# Reshaping a minibinder for a cysteine transport protein

The target was the periplasmic binding component of a cysteine transport system from Enterobacteriaceae, and the sequence used may represent just one domain. The site centered on a helix and a neighboring strand, with loops around them.

Target sequence: MDAKTHHIVGYDVDFAQALAKALGVKLELVATNPANRIPLLQSGKADLIVADITITPERAQVIDFSTPYFVTGQQFLVPAGSPDKLDEYSKARIGAVKGTTGEQALHQRFPQARVLSYDDIPLALTALRNGNVQAITQDSTILAGLLAEAPDKAKFKILPDLLSKEEIGVGVKKGEPALLKAVNDELVKLEKTGEAAKIYDVWFGPATKTPQPRAFTIEAK

Starting binder sequence: MKFKLGLLYEDEEESKELKEDIYETDKEELTDEELIEIGKNLFYDYLPEKKGVPLKIRVYPFPFGIYVVSIIDGENHYMVFMKKI

Predicted structure:
């Protein structure tokens, strides 16, 4: 699993269990890393990817995706007294984690910004604390968890607007239209019955350490 | 326990790693003062001319055995990244 919070791992597992139940099969979890997710699917060693995989045009050329079952995005973390609008940072020094979608989104959205890329989010946050950057970007769930653990959390705020929107879907091998349909139908059913919202609340709801309001629903594709 | 250490320097144009090291200890836990001393030792090992210069030093804990020691000498910002291995 990558550097994302333990909560997103549990969210994915709960959806995988719901899908396995609906399909009438036994769930078997396959341990892997992010780079091997698509190869495992294509080789048939995994039937589905339910593992925090962002839907992108490049990936969609090699596998199929369900409708999104989780929607997140890159947000800014800034000092509490800083401007609230992303465009105020269009020429700022902005920290990102090397090789992330946030780094890419900064280059695309704010080509005049000075992007400093760090190997890990703790370095980016420390640079923000020291005033070396005016903002850092990362996935909203990672920023929320980071801030919840910070003893100086009152000195910062997460800006509500998304730098980029990231949609997470179930990966399905191409040439499996019946499986893709079954996955999509179950995801929509989980939304209609309220079960998807219950799964979200277990991992991100108000009773958790890092509550995040649910800003999406699972929609028919 | 073992830590991978990295000394970084930040200026207005770039962030770069100046030195890496490994720190080992028989202790099971380290205090903030001990973590700061580990970071300062790497800092002074690379920049001995900074001894006696006033420094603002803080340690920040992170999940999964990660700490960052921030070292600031007025205008220059340094960090020592510490990761338990």
């Amino acid at each position: 699993m990558d550097a994302k919070t333990h909560h997103i791992v549990g969210y994915d597992v709960d959806f995988a269990q719901a899908l396995a139940k609906a399909l009438g099969v036994k769930l078997e979890l396959v341990a892997t890393n992010p780079a091997n997710r698509i190869p495992l699917l294509q080789s048939g060693k995994a039937d589905l990817i339910v593992a925090d995989i962002t839907i992108t045009p490049e990936r969609a050329q090699v596998i199929d995706f369900s409708t999104p079952y989780f929607v997140t995005g890159q947000q800014f973390l800034v000092p509490a007294g800083s401007p609230d609008k992303l465009d105020e940072y269009s020429k700022a020094r902005i920290g990102a984690v090397k090789g992330t979608t946030g780094e890419q989104a900064l280059h695309q959205r704010f080509p005049q910004a000075r992007v400093l890329s760090y190997d890990d989010i703790p370095l980016a946050l420390t640079a923000l604390r020291n005033g070396n950057v005016q903002a850092i970007t990362q996935d909203s769930t990672i920023l929320a968890g980071l801030l919840a653990e910070a003893p100086d959390k009152a000195k910062f705020k997460i800006l509500p607007d998304l730098l980029s929107k990231e949609e997470i879907g179930v990966g399905v091998k191409k040439g499996e239209p019946a499986l893709l349909k079954a996955v999509n139908d179950e995801l929509v059913k989980l939304e209609k019955t309220g079960e998807a919202a219950k799964i979200y609340d277990v991992w991100f709801g108000p009773a958790t350490k890092t509550p995040q309001p649910r800003a999406f629903t699972i929609e028919a594709k | 326990m073992k830590f991978k250490l990295g000394l970084l320097y930040e200026d207005e144009e770039e962030s770069k790693e100046l030195k890496e090291d490994i720190y080992e200890t028989d202790k099971e836990e380290l205090t903030d003062e001990e973590l700061i001393e580990i970071g300062k030792n790497l800092f002074y090992d690379y920049l001995p001319e900074k001894k006696g210069v006033p420094l603002k030093i803080r340690v920040y804990p992170f999940p999964f055995g990660i700490y960052v020691v921030s070292i600031i000498d007025g205008e220059n910002h340094y960090m020592v990244f510490m990761k338990k291995i």

The 85-residue minibinder faced this site mainly with its β-strands. Each trial made one or two replacements in the working design, meaning the best design up to that point, and was compared with it. Nothing was measured in a laboratory: all structures and binding effects were computed.

## Trial 1: V68I+M79G

Binder V68, on strand 4, rested against target P122, L123 and T126, while binder M79, on strand 5, met target Y118, L123 and T126. With isoleucine and glycine in their places, predicted affinity fell sharply. The variant had no reliable placement on the target. Glycine probably left a hollow, and the larger isoleucine may have crowded the helix, but their effects could not be separated.

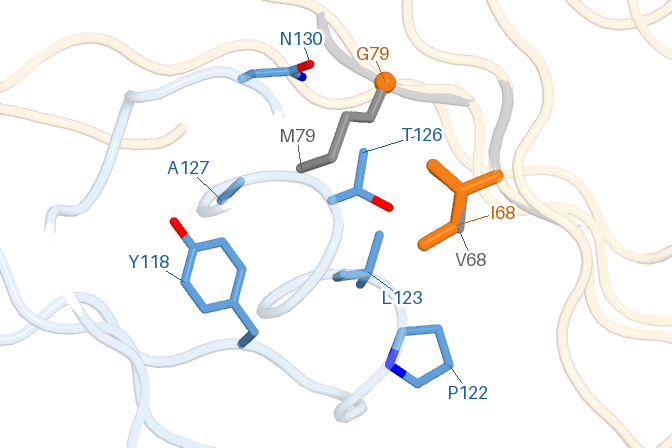
V68I+M79G overlaid on the earlier pose near target Y118, L123 and T126, with old side chains gray, new ones orange and target residues blue. Here and below, any dashes link polar atoms that lie close in one sampled model; some don't hold up in repeat predictions, and the text doesn't count them.

## Trial 2: H77F+F81I

Both replacements lay on binder strand 5, where H77 touched target N130 and F81 touched target D120 and L123. Predicted affinity stayed about level, so neither was kept. The new phenylalanine reached target N132 as well as N130, isoleucine retained its predecessor's partners, and binder K83 gained a salt bridge to target D120. Position 81 apparently did not need an aromatic ring.

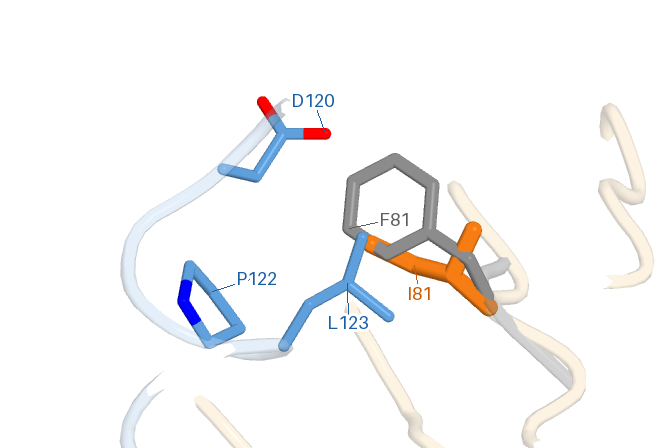
F81I beside target D120, P122 and L123.

## Trial 3: H77R

Binder H77, lying against target N130, became arginine. The replacement was computed to be roughly neutral and was not adopted. Arginine hydrogen-bonded to the backbone of target N130 and leaned on N132. The cost of ordering a long, flexible side chain may have offset those contacts.

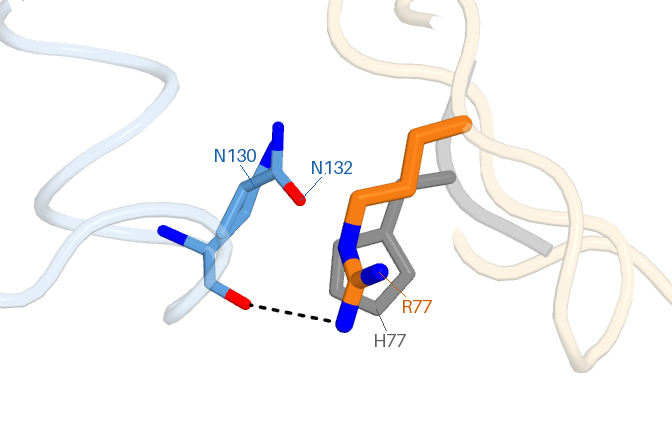
H77R near target N130 and N132.

## Trial 4: E10D+P63A

Binder E10, on strand 1, lay against target Y118 and hydrogen-bonded to it and to N132. Binder P63, on strand 3, only grazed target E149. Exchanging them for aspartate and alanine was predicted to diminish binding greatly, and no dependable complex emerged. Aspartate keeps the charge but is one carbon shorter, so it may have fallen short of its partners. Losing proline's rigidity could also have mattered.

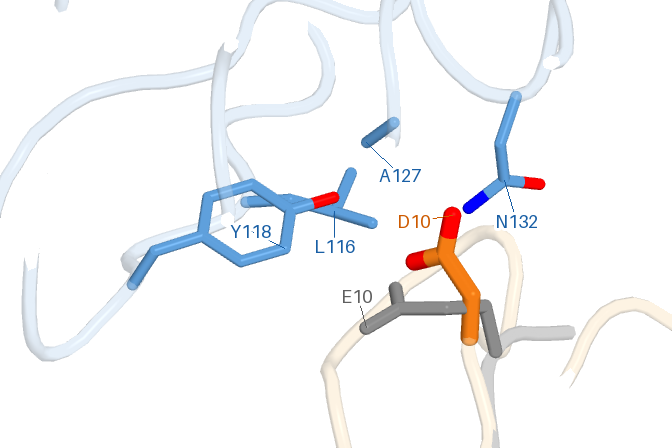
E10D superimposed on the earlier pose, with target Y118 and N132.

## Trial 5: I66V

On strand 4, binder I66 contacted target P122. Trimming it to valine left predicted affinity essentially unchanged, and the working design kept isoleucine. Valine still reached the same proline, which suggested that the extra carbon contributed little.

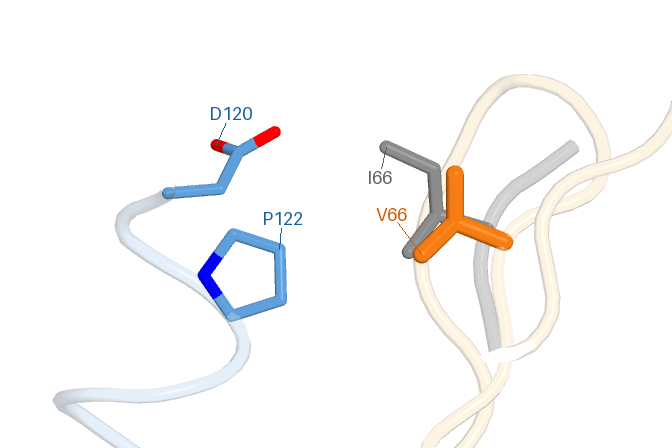
I66V next to target D120 and P122.

## Trial 6: P63L+M79T

Leucine replaced binder P63, which skimmed target E149, and threonine replaced binder M79, which spanned target Y118, L123 and T126. Predicted affinity decreased.

Leucine settled against target E149, but threonine reached only T126, and the binder shifted. Binder P61 picked up target P151 and binder F64 picked up target I121 and P122. Meanwhile, binder Y60 lost target T126, and binder F62 and V68 lost target P122. A short polar residue probably covered this surface less well than methionine, though either replacement could have driven the shift.

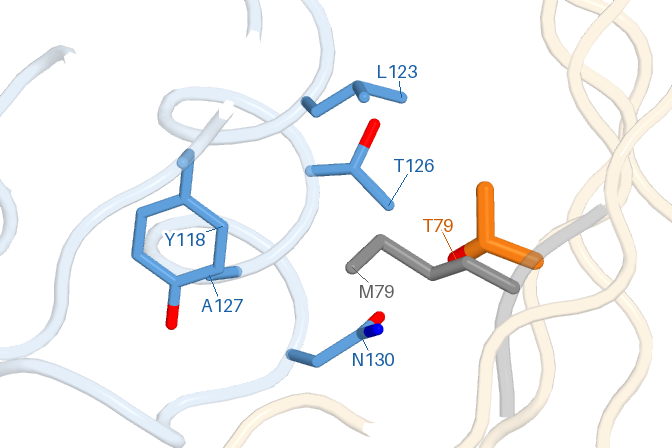
M79T with target Y118, L123 and T126.

## Trial 7: S70D

Binder S70, on strand 4, formed a hydrogen bond with target N130. Aspartate here was computed to be strongly unfavorable. The binding arrangement became uncertain, perhaps because a larger, charged group had to shed water to enter a space suited to a hydroxyl.

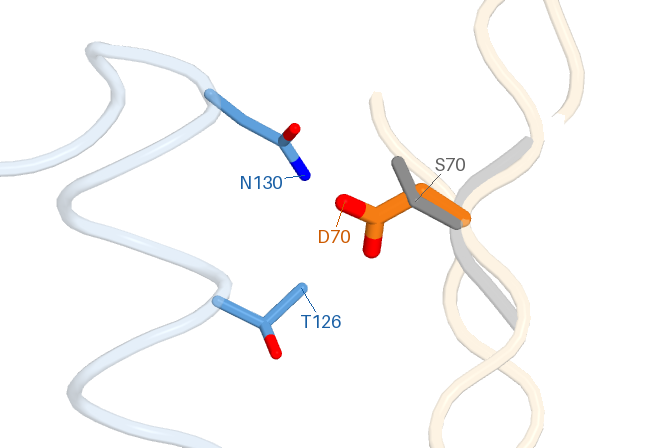
S70D placed on the earlier pose beside target T126 and N130.

## Trial 8: H77R+F81L

Arginine again replaced binder H77, next to target N130, while leucine replaced binder F81, next to target D120 and L123. Predicted affinity rose, and this variant became the working design.

Arginine bonded to the backbone of target N130 and touched N132. Leucine contacted only target L123, and binder K83 formed a salt bridge with target D120. Leucine may have suited the nonpolar patch while leaving room for that charge pair. However, the bridge had also appeared in trial 2 without benefit. H77R alone had been neutral and F81L was never tried alone, so the gain could have come from leucine or from the combination.

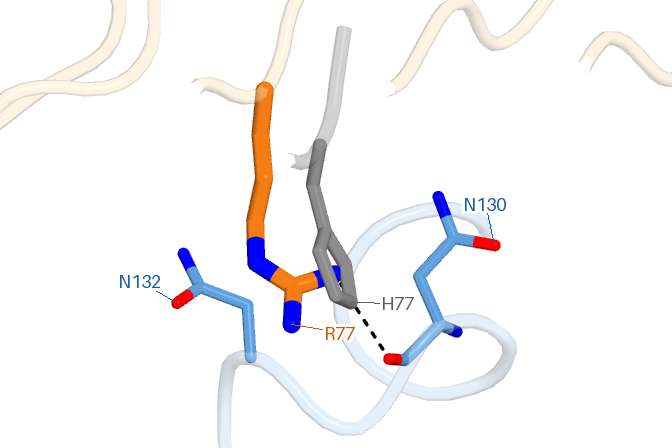
H77R alongside target N130 and N132.

## Trial 9: E10M+F62M

Methionine replaced both binder E10, the hydrogen-bond partner of target Y118 and N132, and binder F62, which projected from strand 3 onto target P122, L125 and L146. The variant was expected to be a much weaker binder, and its position on the target was unresolved. Methionine offers neither a carboxylate nor a flat ring, and either loss could have been responsible.

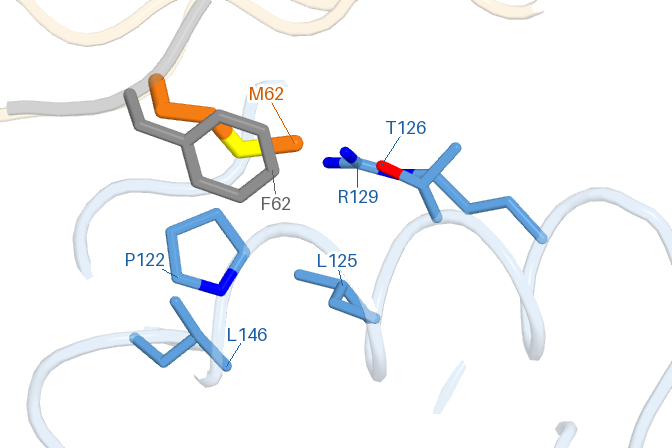
F62M overlaid on the earlier pose among target P122, L125 and L146.

## Trial 10: F62L+R77N

Binder F62, nestled among target P122, L125 and L146, became leucine. Binder R77, which engaged target N132 and the backbone of N130, became asparagine. Predicted affinity fell steeply, leaving no trustworthy model of the contacts. Both new side chains were smaller, so one or both may have failed to span the interface.

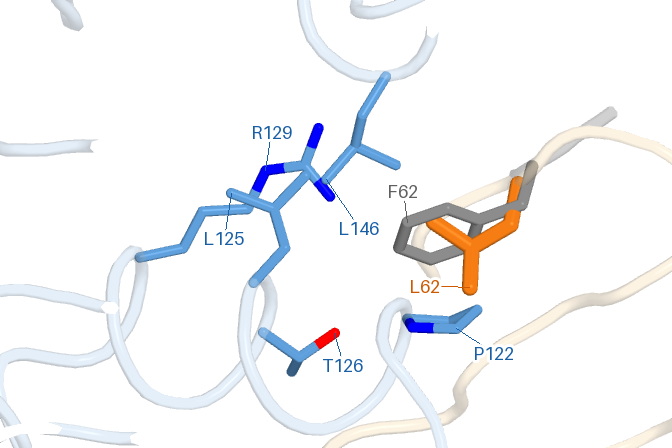
F62L mapped onto the earlier pose near target P122, L125 and L146.

## Trial 11: S15L

In the working design, S15 on binder strand 2 touched target Y118, while its backbone hydrogen-bonded to target K98 and the backbone of S117. Leucine was predicted to diminish binding severely. No convincing bound arrangement was found. Its bulk probably prevented the close approach that backbone hydrogen bonds require.

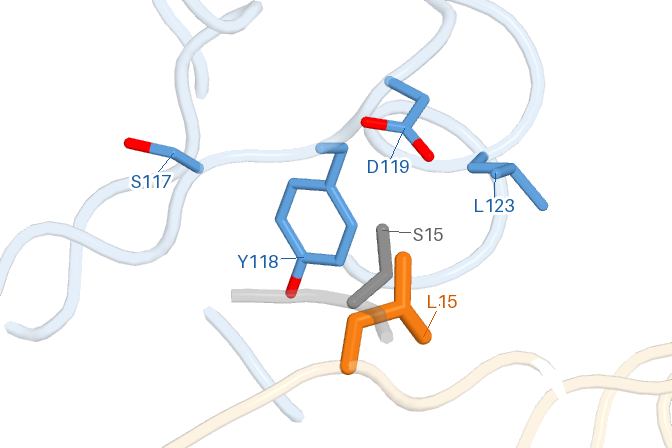
S15L with target S117, Y118 and D119.

## Trial 12: P63T

Binder P63, by now resting against target E149, was changed to threonine. Predicted affinity decreased greatly, and the binder could not be placed with certainty. Proline restricts backbone rotation, so it may have held this part of strand 3, including neighboring F62, in a shape that fitted the target.

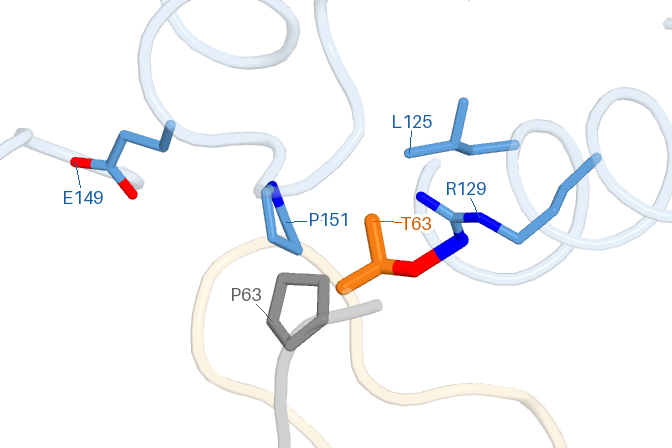
P63T near target L125, R129, E149 and P151.

## Trial 13: E10H+R77P

Histidine replaced binder E10, which hydrogen-bonded to target Y118 and N132. Proline replaced binder R77, which met target N130 and N132. The pair was computed to be highly unfavorable.

Histidine still touched target Y118 and proline touched N132, but the hydrogen bonds at both positions disappeared. Binder S15 and M79 lost target Y118, and binder F62 lost target L146, although the methionine gained target A127. The missing polar contacts were a plausible cause, as was distortion of strand 5 by proline, which lacks a backbone NH.

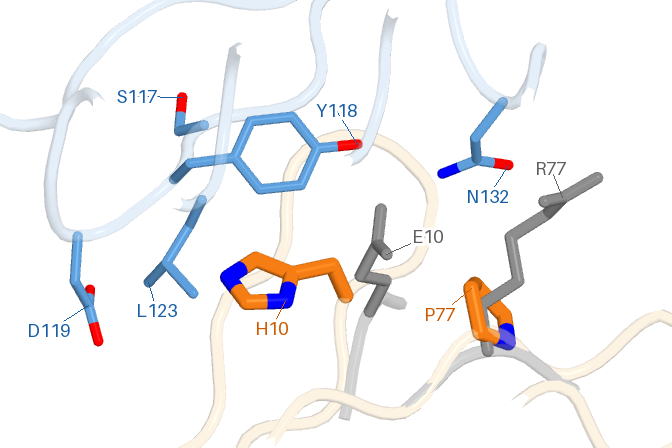
E10H+R77P near target Y118 and N132, with the old binder superimposed on the new pose.

## Trial 14: E13G

Binder E13 sat in a loop, its backbone hydrogen-bonded to that of target S117. The glycine variant was expected to be a far weaker binder. The backbone bond survived, though binder M79 lost contact with target Y118. These contacts did not explain so large an effect; added loop flexibility was one possibility.

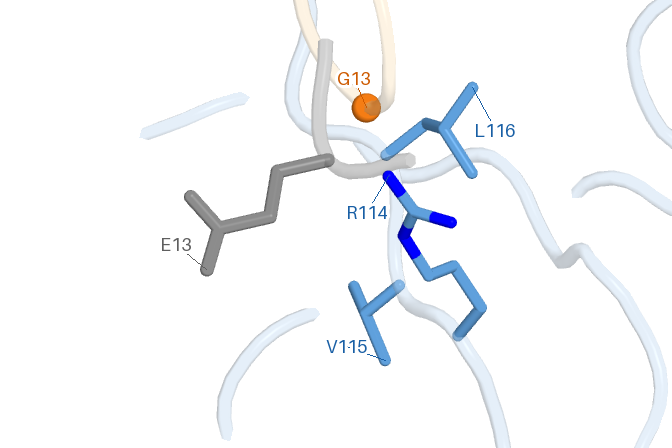
E13G beside target R114, V115 and L116.

## Trial 15: F62Y

Tyrosine added a hydroxyl to the ring of binder F62, which lay against target P122, L125 and L146. This was predicted to boost binding, and it joined the working design.

The ring kept target P122 and L125 and traded L146 for R129. Tyrosine also hydrogen-bonded to the backbone of target P122 and T126 and to the side chains of T126 and R129. The gain probably came from satisfying polar groups on the helix while preserving aromatic packing.

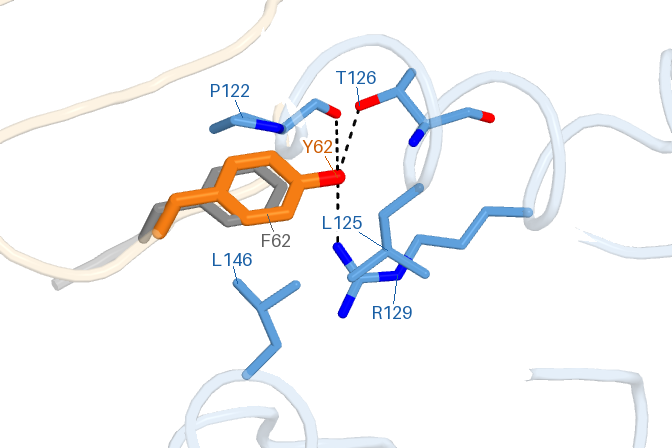
F62Y among target P122, L125, T126 and R129.

## Trial 16: Y62V

Valine replaced binder Y62, which engaged target P122, L125, T126 and R129. Predicted affinity fell a long way, and the model settled on no reliable complex. Valine has neither the ring's reach nor its hydroxyl, so it probably gave up packing and hydrogen bonding together.

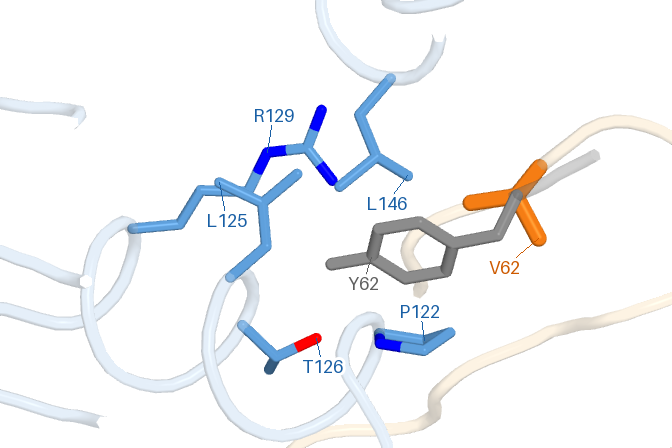
Y62V laid over the earlier pose, with target P122, L125, T126 and R129.

## Trial 17: S70Y

Binder S70, hydrogen-bonded to target N130, became tyrosine. The replacement was computed to be very unfavorable, with no credible binding geometry. Tyrosine carries its hydroxyl much farther from the backbone. Together with S70D, this suggested a tight space suited to a small, neutral side chain.

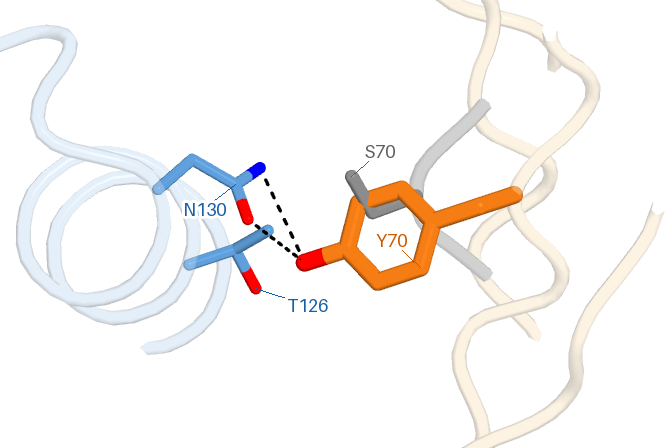
S70Y next to target T126 and N130.

## Trial 18: E14G

Binder loop residue E14 touched target K98 and S117 and formed a salt bridge with that lysine. With glycine there, predicted affinity increased, and the replacement was kept.

Glycine only brushed target L116, S117 and Y118, but contacts appeared elsewhere. Binder L8 reached target D119, binder E10 packed against target N132, and binder S15 hydrogen-bonded to the backbone of target D119. Glycine may have let the loop settle into a better fit, outweighing the lost salt bridge. The opposite result at position 13 suggested that such freedom helped only in the right place.

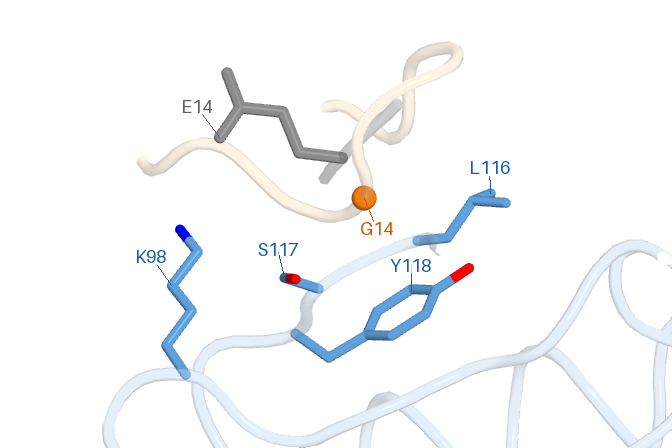
E14G with target K98, L116, S117 and Y118.

## The final design: E14G+F62Y+H77R+F81L

The best design overall carried these four replacements. It was expected to be a much stronger binder than the start, and its interface was modelled with confidence.

Final binder sequence: MKFKLGLLYEDEEGSKELKEDIYETDKEELTDEELIEIGKNLFYDYLPEKKGVPLKIRVYPYPFGIYVVSIIDGENRYMVLMKKI

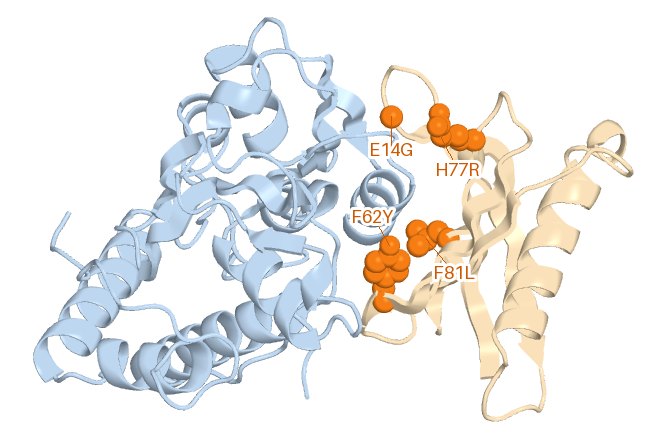
The whole final complex, with the target pale blue, the binder pale orange and the side chains that differ from the start as orange spheres.

## What this target wants from a binder

The predictions favored nonpolar cover over target P122, L123 and T126, supplied by binder I66, V68, M79 and L81. Valine also served at position 66. At binder position 62 they favored tyrosine, which combined ring packing with hydrogen bonds to the helix. Leucine at 81 was favored in company with arginine at 77.

Around that patch, the preferred designs kept a small serine at binder position 70 facing target N130, a glutamate at 10 reaching target Y118 and N132, and proline at 63. Along the target strand bearing S117, the predictions favored glutamate at binder position 13, glycine at 14 and serine at 15.

They argued against bulk at binder positions 15 and 70, aspartate at 70, valine at 62, threonine at 63 and glycine at 13. Variants that replaced binder E10 or shortened M79 also had lower predicted affinity, although each carried a second replacement, which made those warnings less certain.